# Mutating a nanobody against a Roadblock/LAMTOR2 domain protein

The target was a Roadblock/LAMTOR2 domain-containing protein from Gammaproteobacteria. The site was a mostly helical surface formed by segments near the two ends of its sequence, and the binder was a 120-residue nanobody.

Target sequence: MKSESPLGKVATSLAQKQLEKFGETTKGVTSAVLLTSDGFEVAALKLDKESASKLAAMGSSLAAIGSAIAKEASLKECSRLIVESEQGVVAVMEVPNVSPPMSLAVVANDASILGQLLWAAKNCCLSLEKQLKK

Starting nanobody: DVQLVESGGGLVQAGGSLRLSCAASGFTFSKYNMYWGRQAPGKGREWVSGIFKDGGPTAYASSVKGRFTISRDNAKNTLYLQMNNLKPEDTALYYCARYGSAADDDEDYWGQGTQVTVSS

In silico complex, binder last:
């Protein structure tokens, strides 16, 4: 497999471990991807390579649209984007203060508790910020 | 050894209040995010509320938001849950938990819980 990860091997492995722990400890999470603003997958949870690449591309597009809408509405930034359905939720949340810019996209089923999902996703993003600044 | 010991549960009438405490030992409390969960009879565990290690961002399940308040005192190694306007559906075993992180390769740890029973 040809990897174009913007991270080194150690950082990629640490990010992968963070996603795995997030999924194991957060009710209802079915998949997740850490993605760059260019739509590249950095790490993925419970997705094959093709599915992870598609979610990364769609997640980056959602993040860009969220930023554009926030700007048009005279909001300073988009903290997160949430797609809710009866079957579950998709959340896209930015990892703060990392280079290159990254976001976490999470898919959860209807067993999820939205408050827990968002709290745990934020915790994951802050842990990634701490790890990836190094 | 990690220990989490909950207290403050009991029997209370609907509309009443209780304050739960969770005494933590065996780890550096101030370095860990903490949460409360509950388990009603015949149901699985439900996440109730979470708080970050610095007492920063808090979050609540929709069923308790506005009625429950999570807080922590890192100097006393204690996590709290103030429960106001209690309802019969709040009846459950309430447990505190230390949130695990893959970065530290830690697992979540739970206490044994304290029973809260709300009569109608």
């Amino acid at each position: 497999m040809k990897s174009e990860s913007p991270l080194g091997k150690v950082a990629t492995s640490l990010a992968q471990k963070q996603l795995e722990k997030f999924g194991e400890t957060t009710k209802g999470v079915t998949s997740a991807v850490l993605l760059t603003s260019d739509g590249f997958e950095v790490a993925a949870l419970k997705l094959d390579k093709e599915s992870a690449s598609k979610l990364a591309a769609m997640g980056s597009s959602l993040a860009a649209i969220g930023s554009a809408i926030a700007k048009e509405a005279s909001l300073k930034e988009c903290s997160r984007l949430i797609v809710e359905s009866e079957q579950g939720v998709v959340a896209v949340m930015e990892v703060p203060n990392v280079s290159p810019p990254m976001s976490l996209a999470v898919v959860a089923n209807d067993a999820s508790i939205l408050g827990q999902l968002l709290w745990a996703a934020k915790n994951c993003c802050l842990s990634l910020e701490k790890q990836l600044k190094k | 050894d990690v220990q989490l010991v909950e207290s403050g549960g009991g029997l209370v009438q609907a509309g009443g209040s209780l304050r739960l405490s969770c005494a933590a030992s065996g780890f550096t409390f101030s370095k860990y995010n903490m949460y409360w969960g509950r388990q009603a009879p015949g149901k699985g565990r439900e996440w109730v509320s979470g708080i970050f290690k610095d007492g920063g961002p808090t979050a609540y399940a929709s069923s308790v938001k506005g009625r429950f308040t999570i807080s922590r005192d890192n100097a006393k190694n204690t996590l709290y849950l103030q429960m106001n306007n209690l309802k019969p559906e709040d009846t459950a075993l309430y447990y505190c938990a230390r949130y695990g992180s893959a970065a530290d390769d830690d697992e979540d740890y739970w206490g044994q819980g304290t029973q809260v029973t709300v009569s109608s």

All structures were predicted and all changes in binding were estimated from them by computation, so nothing here was measured. Residues are numbered sequentially along each chain, without an antibody numbering scheme. Each variant was made from the best design so far, called the baseline, and compared with it.

## Asn33Thr

Relative to the starting baseline, Asn33Thr was predicted to bind worse. Asn33, in the binder's CDR1, had rested against target Trp119 and hydrogen-bonded to target Asn123. With threonine there, the complex could not be modelled reliably. Threonine is shorter and branches right beside the backbone, so it may have lacked the reach to cover those residues.

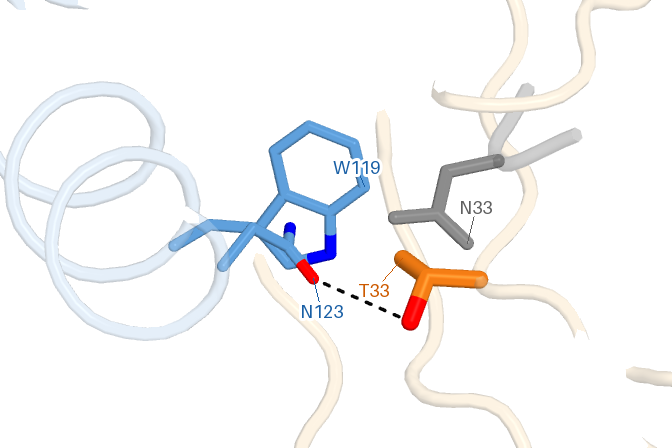
Asn33Thr, with the old side chain in gray, the new one in orange, and target Trp119 and Asn123 in blue. In every panel, a dashed line is a polar contact in that particular model; the discussion ignores those that don't recur across predictions.

## Ala59Ile

With Ala59Ile, predicted binding to the target dropped. The methyl group of this CDR2 alanine had lain against target Trp119, whereas the placement of the isoleucine was uncertain. A bulky, β-branched side chain may have been awkward to fit beside the indole, however well its hydrophobicity suited the ring.

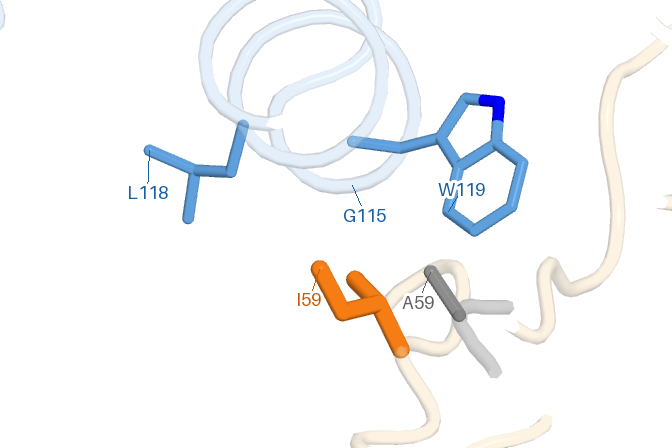
Ala59Ile, shown with target Gly115, Leu118 and Trp119.

## Gly50Val

In the Gly50Val variant, the modelled association was far weaker than in the baseline. Gly50 of CDR2 had only grazed target Trp119, and the variant had no dependable binding geometry. Such a light contact can look like a cavity waiting to be filled, but the absence of a side chain may have been what made room for the tryptophan.

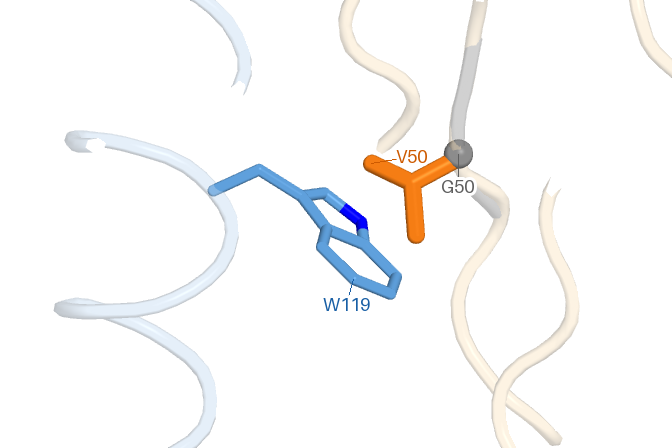
Gly50Val laid onto the baseline's pose, beside target Trp119.

## Phe52Ser

Compared with the baseline, Phe52Ser was expected to bind far worse. The CDR2 phenylalanine had spread across target Trp119, Lys122, Asn123 and Leu126, which run along one face of a helix. No trustworthy arrangement emerged for the serine variant. A small polar side chain could hardly cover that face, and the lost nonpolar contact was the likely cost.

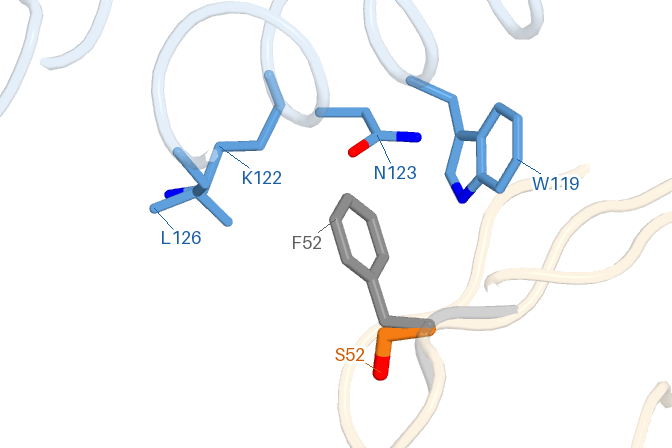
Phe52Ser superimposed on the baseline's pose, with target Trp119, Lys122, Asn123 and Leu126.

## Gly50Leu

Computed binding fell sharply with Gly50Leu. The glycine's glancing contact with target Trp119 gave way to a poorly defined complex. Leucine branches farther from the backbone than valine, yet both fared badly, which suggested that the difficulty at binder position 50 was added volume more than any particular shape.

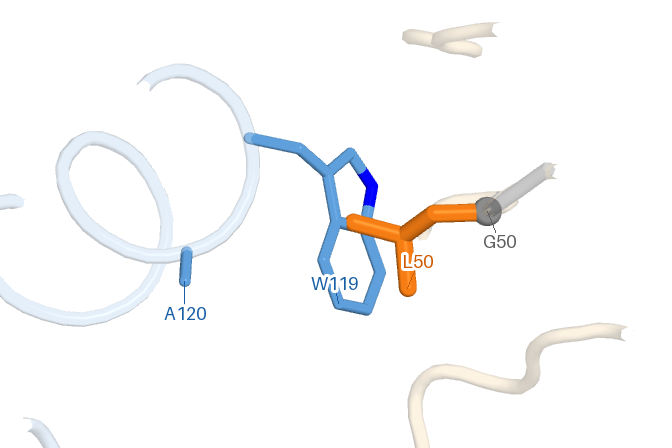
Gly50Leu laid onto the baseline's pose, with target Trp119 and Ala120.

## Tyr99Met

The Tyr99Met variant had a weaker predicted hold on the target than the baseline did. Tyr99, in CDR3, had hydrogen-bonded to target Thr25 while leaning on target Trp119 and Asn123, thereby linking the two segments of the site. Methionine's contacts could not be assigned with confidence. It offers nonpolar surface but has neither a ring nor a hydroxyl, and either loss could have mattered.

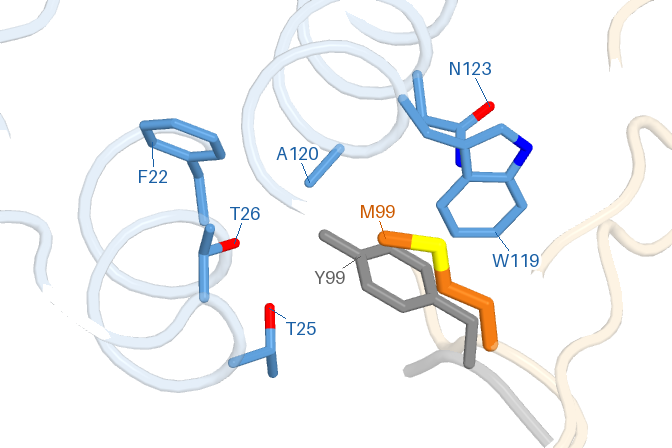
Tyr99Met among target Phe22, Thr25, Thr26, Trp119, Ala120 and Asn123.

## Tyr99Leu

Against the baseline, Tyr99Leu was predicted to bind less well. The model left it unclear how this variant sat on the target. Leucine cannot reproduce the tyrosine's hydrogen bond to target Thr25 or present a flat face to target Trp119. Taken with methionine, it implied that hydrophobicity alone was insufficient here.

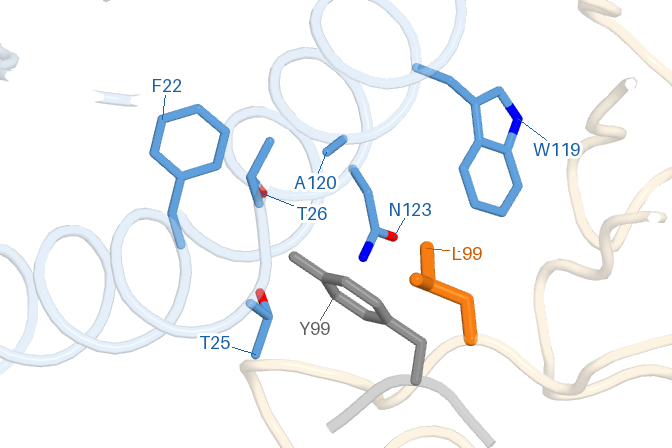
Tyr99Leu, with nearby target residues including Thr25, Trp119 and Asn123.

## Phe52Leu

Given Phe52Leu, modelled binding declined. Leucine kept the position nonpolar, but no reliable contacts replaced those the ring had made with target Trp119, Lys122, Asn123 and Leu126. The penalty was milder than with serine, as would be expected if a smaller hydrophobe supplied part of the surface that phenylalanine provided.

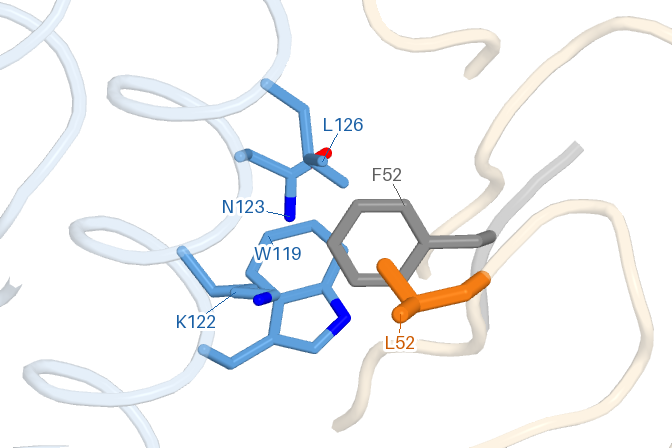
Phe52Leu, shown with target Trp119, Lys122, Asn123 and Leu126.

## Tyr99His

In the Tyr99His variant, the computed interaction was weaker than in the baseline. Histidine has both an aromatic ring and hydrogen-bonding atoms, but it gave no well-defined complex. Being shorter and more polar than tyrosine, it may have been unable to reach target Thr25 while staying against target Trp119 and Asn123. Tyrosine was retained.

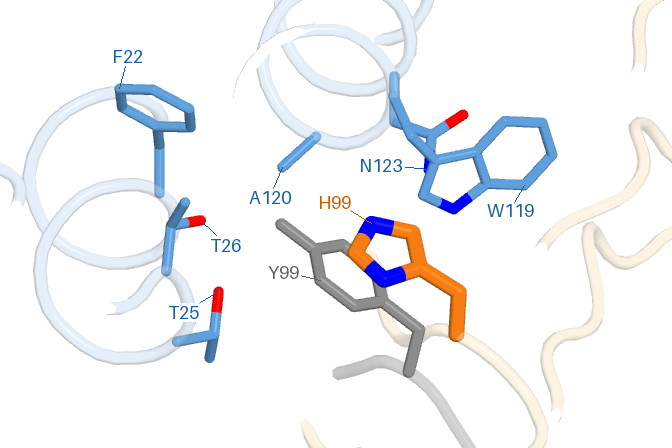
Tyr99His and the surrounding target residues, among them Thr25, Trp119 and Asn123.

## Gly100Asn

Relative to the baseline, Gly100Asn was expected to bind worse. This CDR3 glycine had only brushed target Lys21, and the asparagine variant could not be positioned with any certainty, so the contacts did not explain the loss. Possibly the loop needed a backbone conformation that glycine adopts more easily.

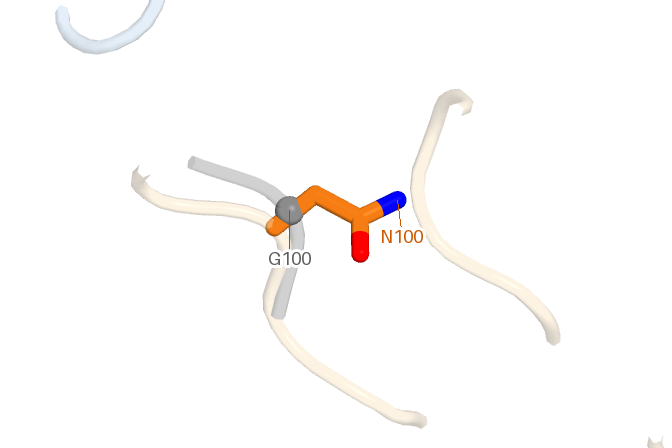
Gly100Asn, with no target residue close enough to be drawn.

## Tyr35Trp

Predicted binding went down with Tyr35Trp. Tyr35 of CDR1 had sat against target Trp119, and no convincing fit was found for its replacement. The position stayed aromatic, but the wider indole may have crowded its neighbours. The starting nanobody remained the baseline.

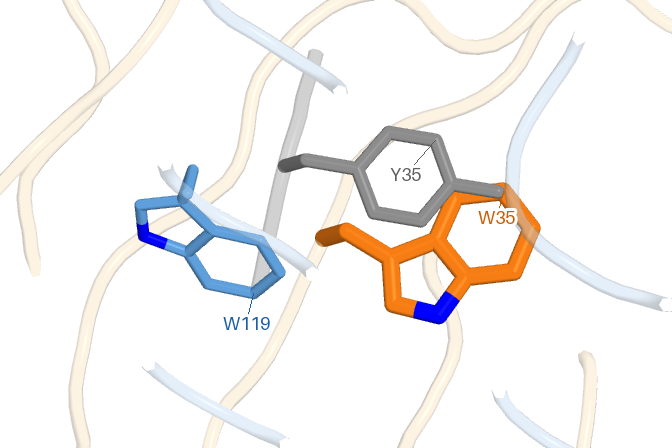
Tyr35Trp beside target Trp119.

## Asn33Leu

In the Asn33Leu variant, predicted binding was far stronger than in the baseline. Leucine gave up the asparagine's hydrogen bond to target Asn123, but lay against both that residue and target Trp119. The two side chains have similar size and branching, so the mutation essentially exchanged an amide for hydrocarbon.

A nonpolar group probably suited the neighbouring indole better, and the old hydrogen bond may not have repaid the cost of stripping water from the amide. This also fitted the idea that threonine had been limited by its shape. Leu33 was carried forward in the new baseline.

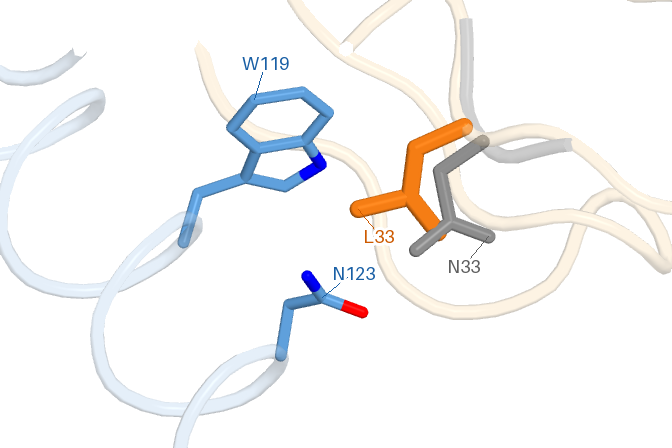
Asn33Leu, shown with target Trp119 and Asn123.

## Ala59Arg

Compared with the Leu33 baseline, Ala59Arg was predicted to bind far worse. In that baseline the alanine touched target Gly115 as well as Trp119, while the arginine variant had no reliable orientation. Arginine would bring a long, positively charged side chain into the vicinity of target Arg80, so repulsion and crowding were both plausible causes.

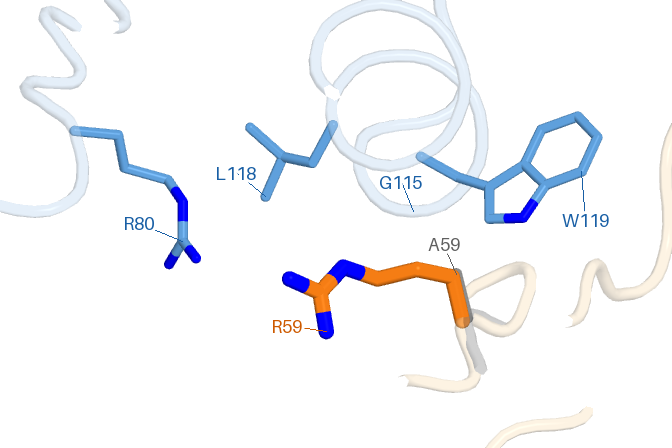
Ala59Arg among target Arg80, Gly115, Leu118 and Trp119.

## Phe52Arg

With Phe52Arg, computed binding dropped steeply. The phenylalanine had still covered target Trp119, Lys122, Asn123 and Leu126, and with arginine the interface became uncertain. Arginine is large, but it replaces a rigid nonpolar ring with a flexible chain and would put positive charge near target Lys122. All the substitutions at this position pointed to a preference for a broad hydrophobic surface.

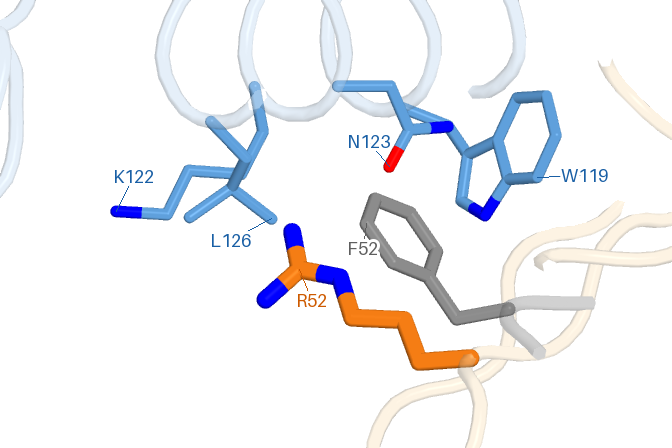
Phe52Arg alongside target Trp119, Lys122, Asn123 and Leu126.

## Asp105Trp

The Asp105Trp variant was modelled as binding much more weakly than the baseline. In the Leu33 design, this CDR3 aspartate had formed a salt bridge with target Lys17. Tryptophan cannot make that pairing, and no credible alternative contacts appeared. The lost charge may have been responsible, although a bulky indole could also have disturbed the loop.

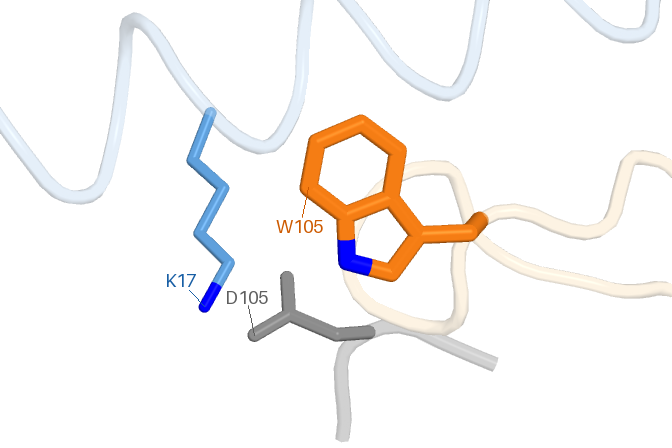
Asp105Trp overlaid on the baseline's pose, with target Lys17.

## Pro57Glu

Relative to the baseline, Pro57Glu was predicted to bind better. Pro57, in CDR2, had rested against target Lys122. Glutamate preserved that contact and added a salt bridge to the same lysine. The gain most likely came from pairing the charge while keeping the packing, though removing proline could also have relaxed the loop. Glu57 joined Leu33 in the baseline.

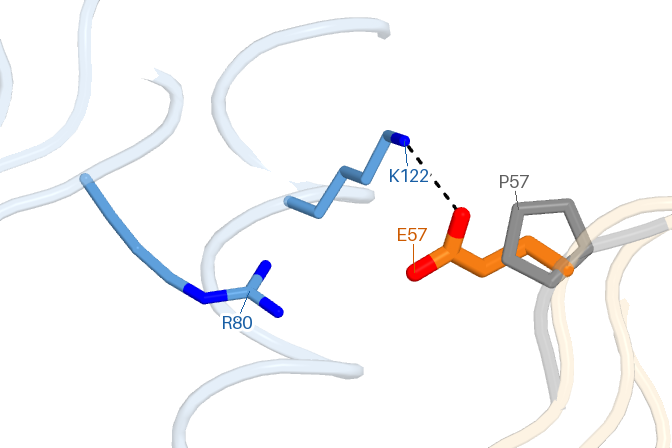
Pro57Glu, shown with target Arg80 and Lys122.

## Ala102Gln

Given Ala102Gln, expected binding fell a long way. The CDR3 alanine had been tucked against target Gln18 and Lys21, whereas glutamine made no persistent contact with the target. A methyl group probably let the loop approach this helix closely, in a space that a longer polar side chain could not use. Alanine was kept.

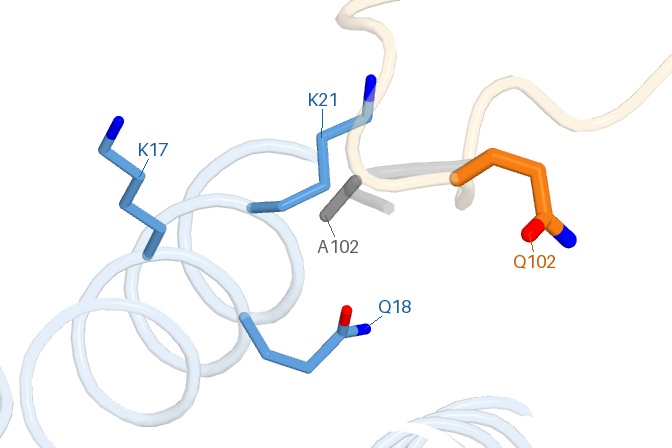
Ala102Gln, shown with target Lys17, Gln18 and Lys21.

## Ala59Gln

In the Ala59Gln variant, predicted binding was about as strong as in the baseline. Alanine had contacted target Trp119, and glutamine touched target Gly115 as well, without evident benefit. Size alone therefore seemed not to explain the losses with isoleucine and arginine. Glutamine may have been tolerated because it is neutral and unbranched near the backbone, although the three were tested in different baselines. The mutation was not carried forward.

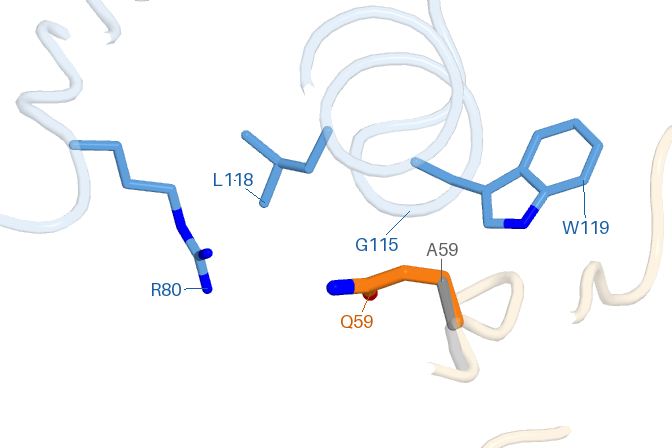
Ala59Gln among target Arg80, Gly115, Leu118 and Trp119.

## Asn33Leu/Pro57Glu

The best design overall was Asn33Leu/Pro57Glu, which was predicted to bind far better than the starting nanobody. Its interface was modelled with moderate confidence, so individual contacts deserve some caution.

Final nanobody: DVQLVESGGGLVQAGGSLRLSCAASGFTFSKYLMYWGRQAPGKGREWVSGIFKDGGETAYASSVKGRFTISRDNAKNTLYLQMNNLKPEDTALYYCARYGSAADDDEDYWGQGTQVTVSS

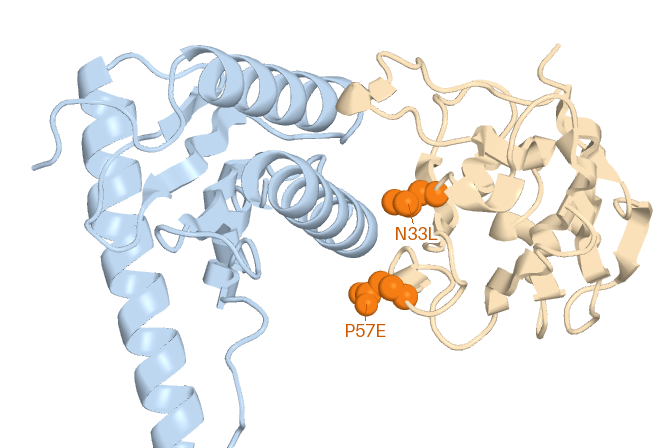
The whole final complex, with the target in pale blue, the binder in pale orange, and the Asn33Leu/Pro57Glu side chains as orange spheres.

## What this target wants from a binder

The predictions favored a close-fitting, largely nonpolar enclosure for target Trp119, built from binder Leu33, Tyr35, Trp47, Phe52, Ala59 and Tyr99. Within it, they preferred leucine at 33, tyrosine over tryptophan at 35, a phenyl ring at 52 to lie along the helix, and tyrosine at 99 to reach target Thr25. The binder's framework Trp47, which also contacted target Ile113, Gly115 and Gln116, was never varied.

Around that core, the models favored acidic side chains facing the target's lysines. In the final complex, binder Glu57 paired with target Lys122 and binder Asp108 with target Lys21, which also made a backbone hydrogen bond with binder Asp106. Binder Asp105 was strongly preferred to tryptophan, although its salt bridge was not seen in the final model.

The predictions argued against enlarging binder Gly50, Gly100 or Ala102, against replacing Phe52 or Tyr99, and against isoleucine or arginine at position 59, where alanine or glutamine sufficed. What they rewarded was a better chemical match at existing contacts: hydrocarbon beside the target's tryptophan and a carboxylate beside its lysine.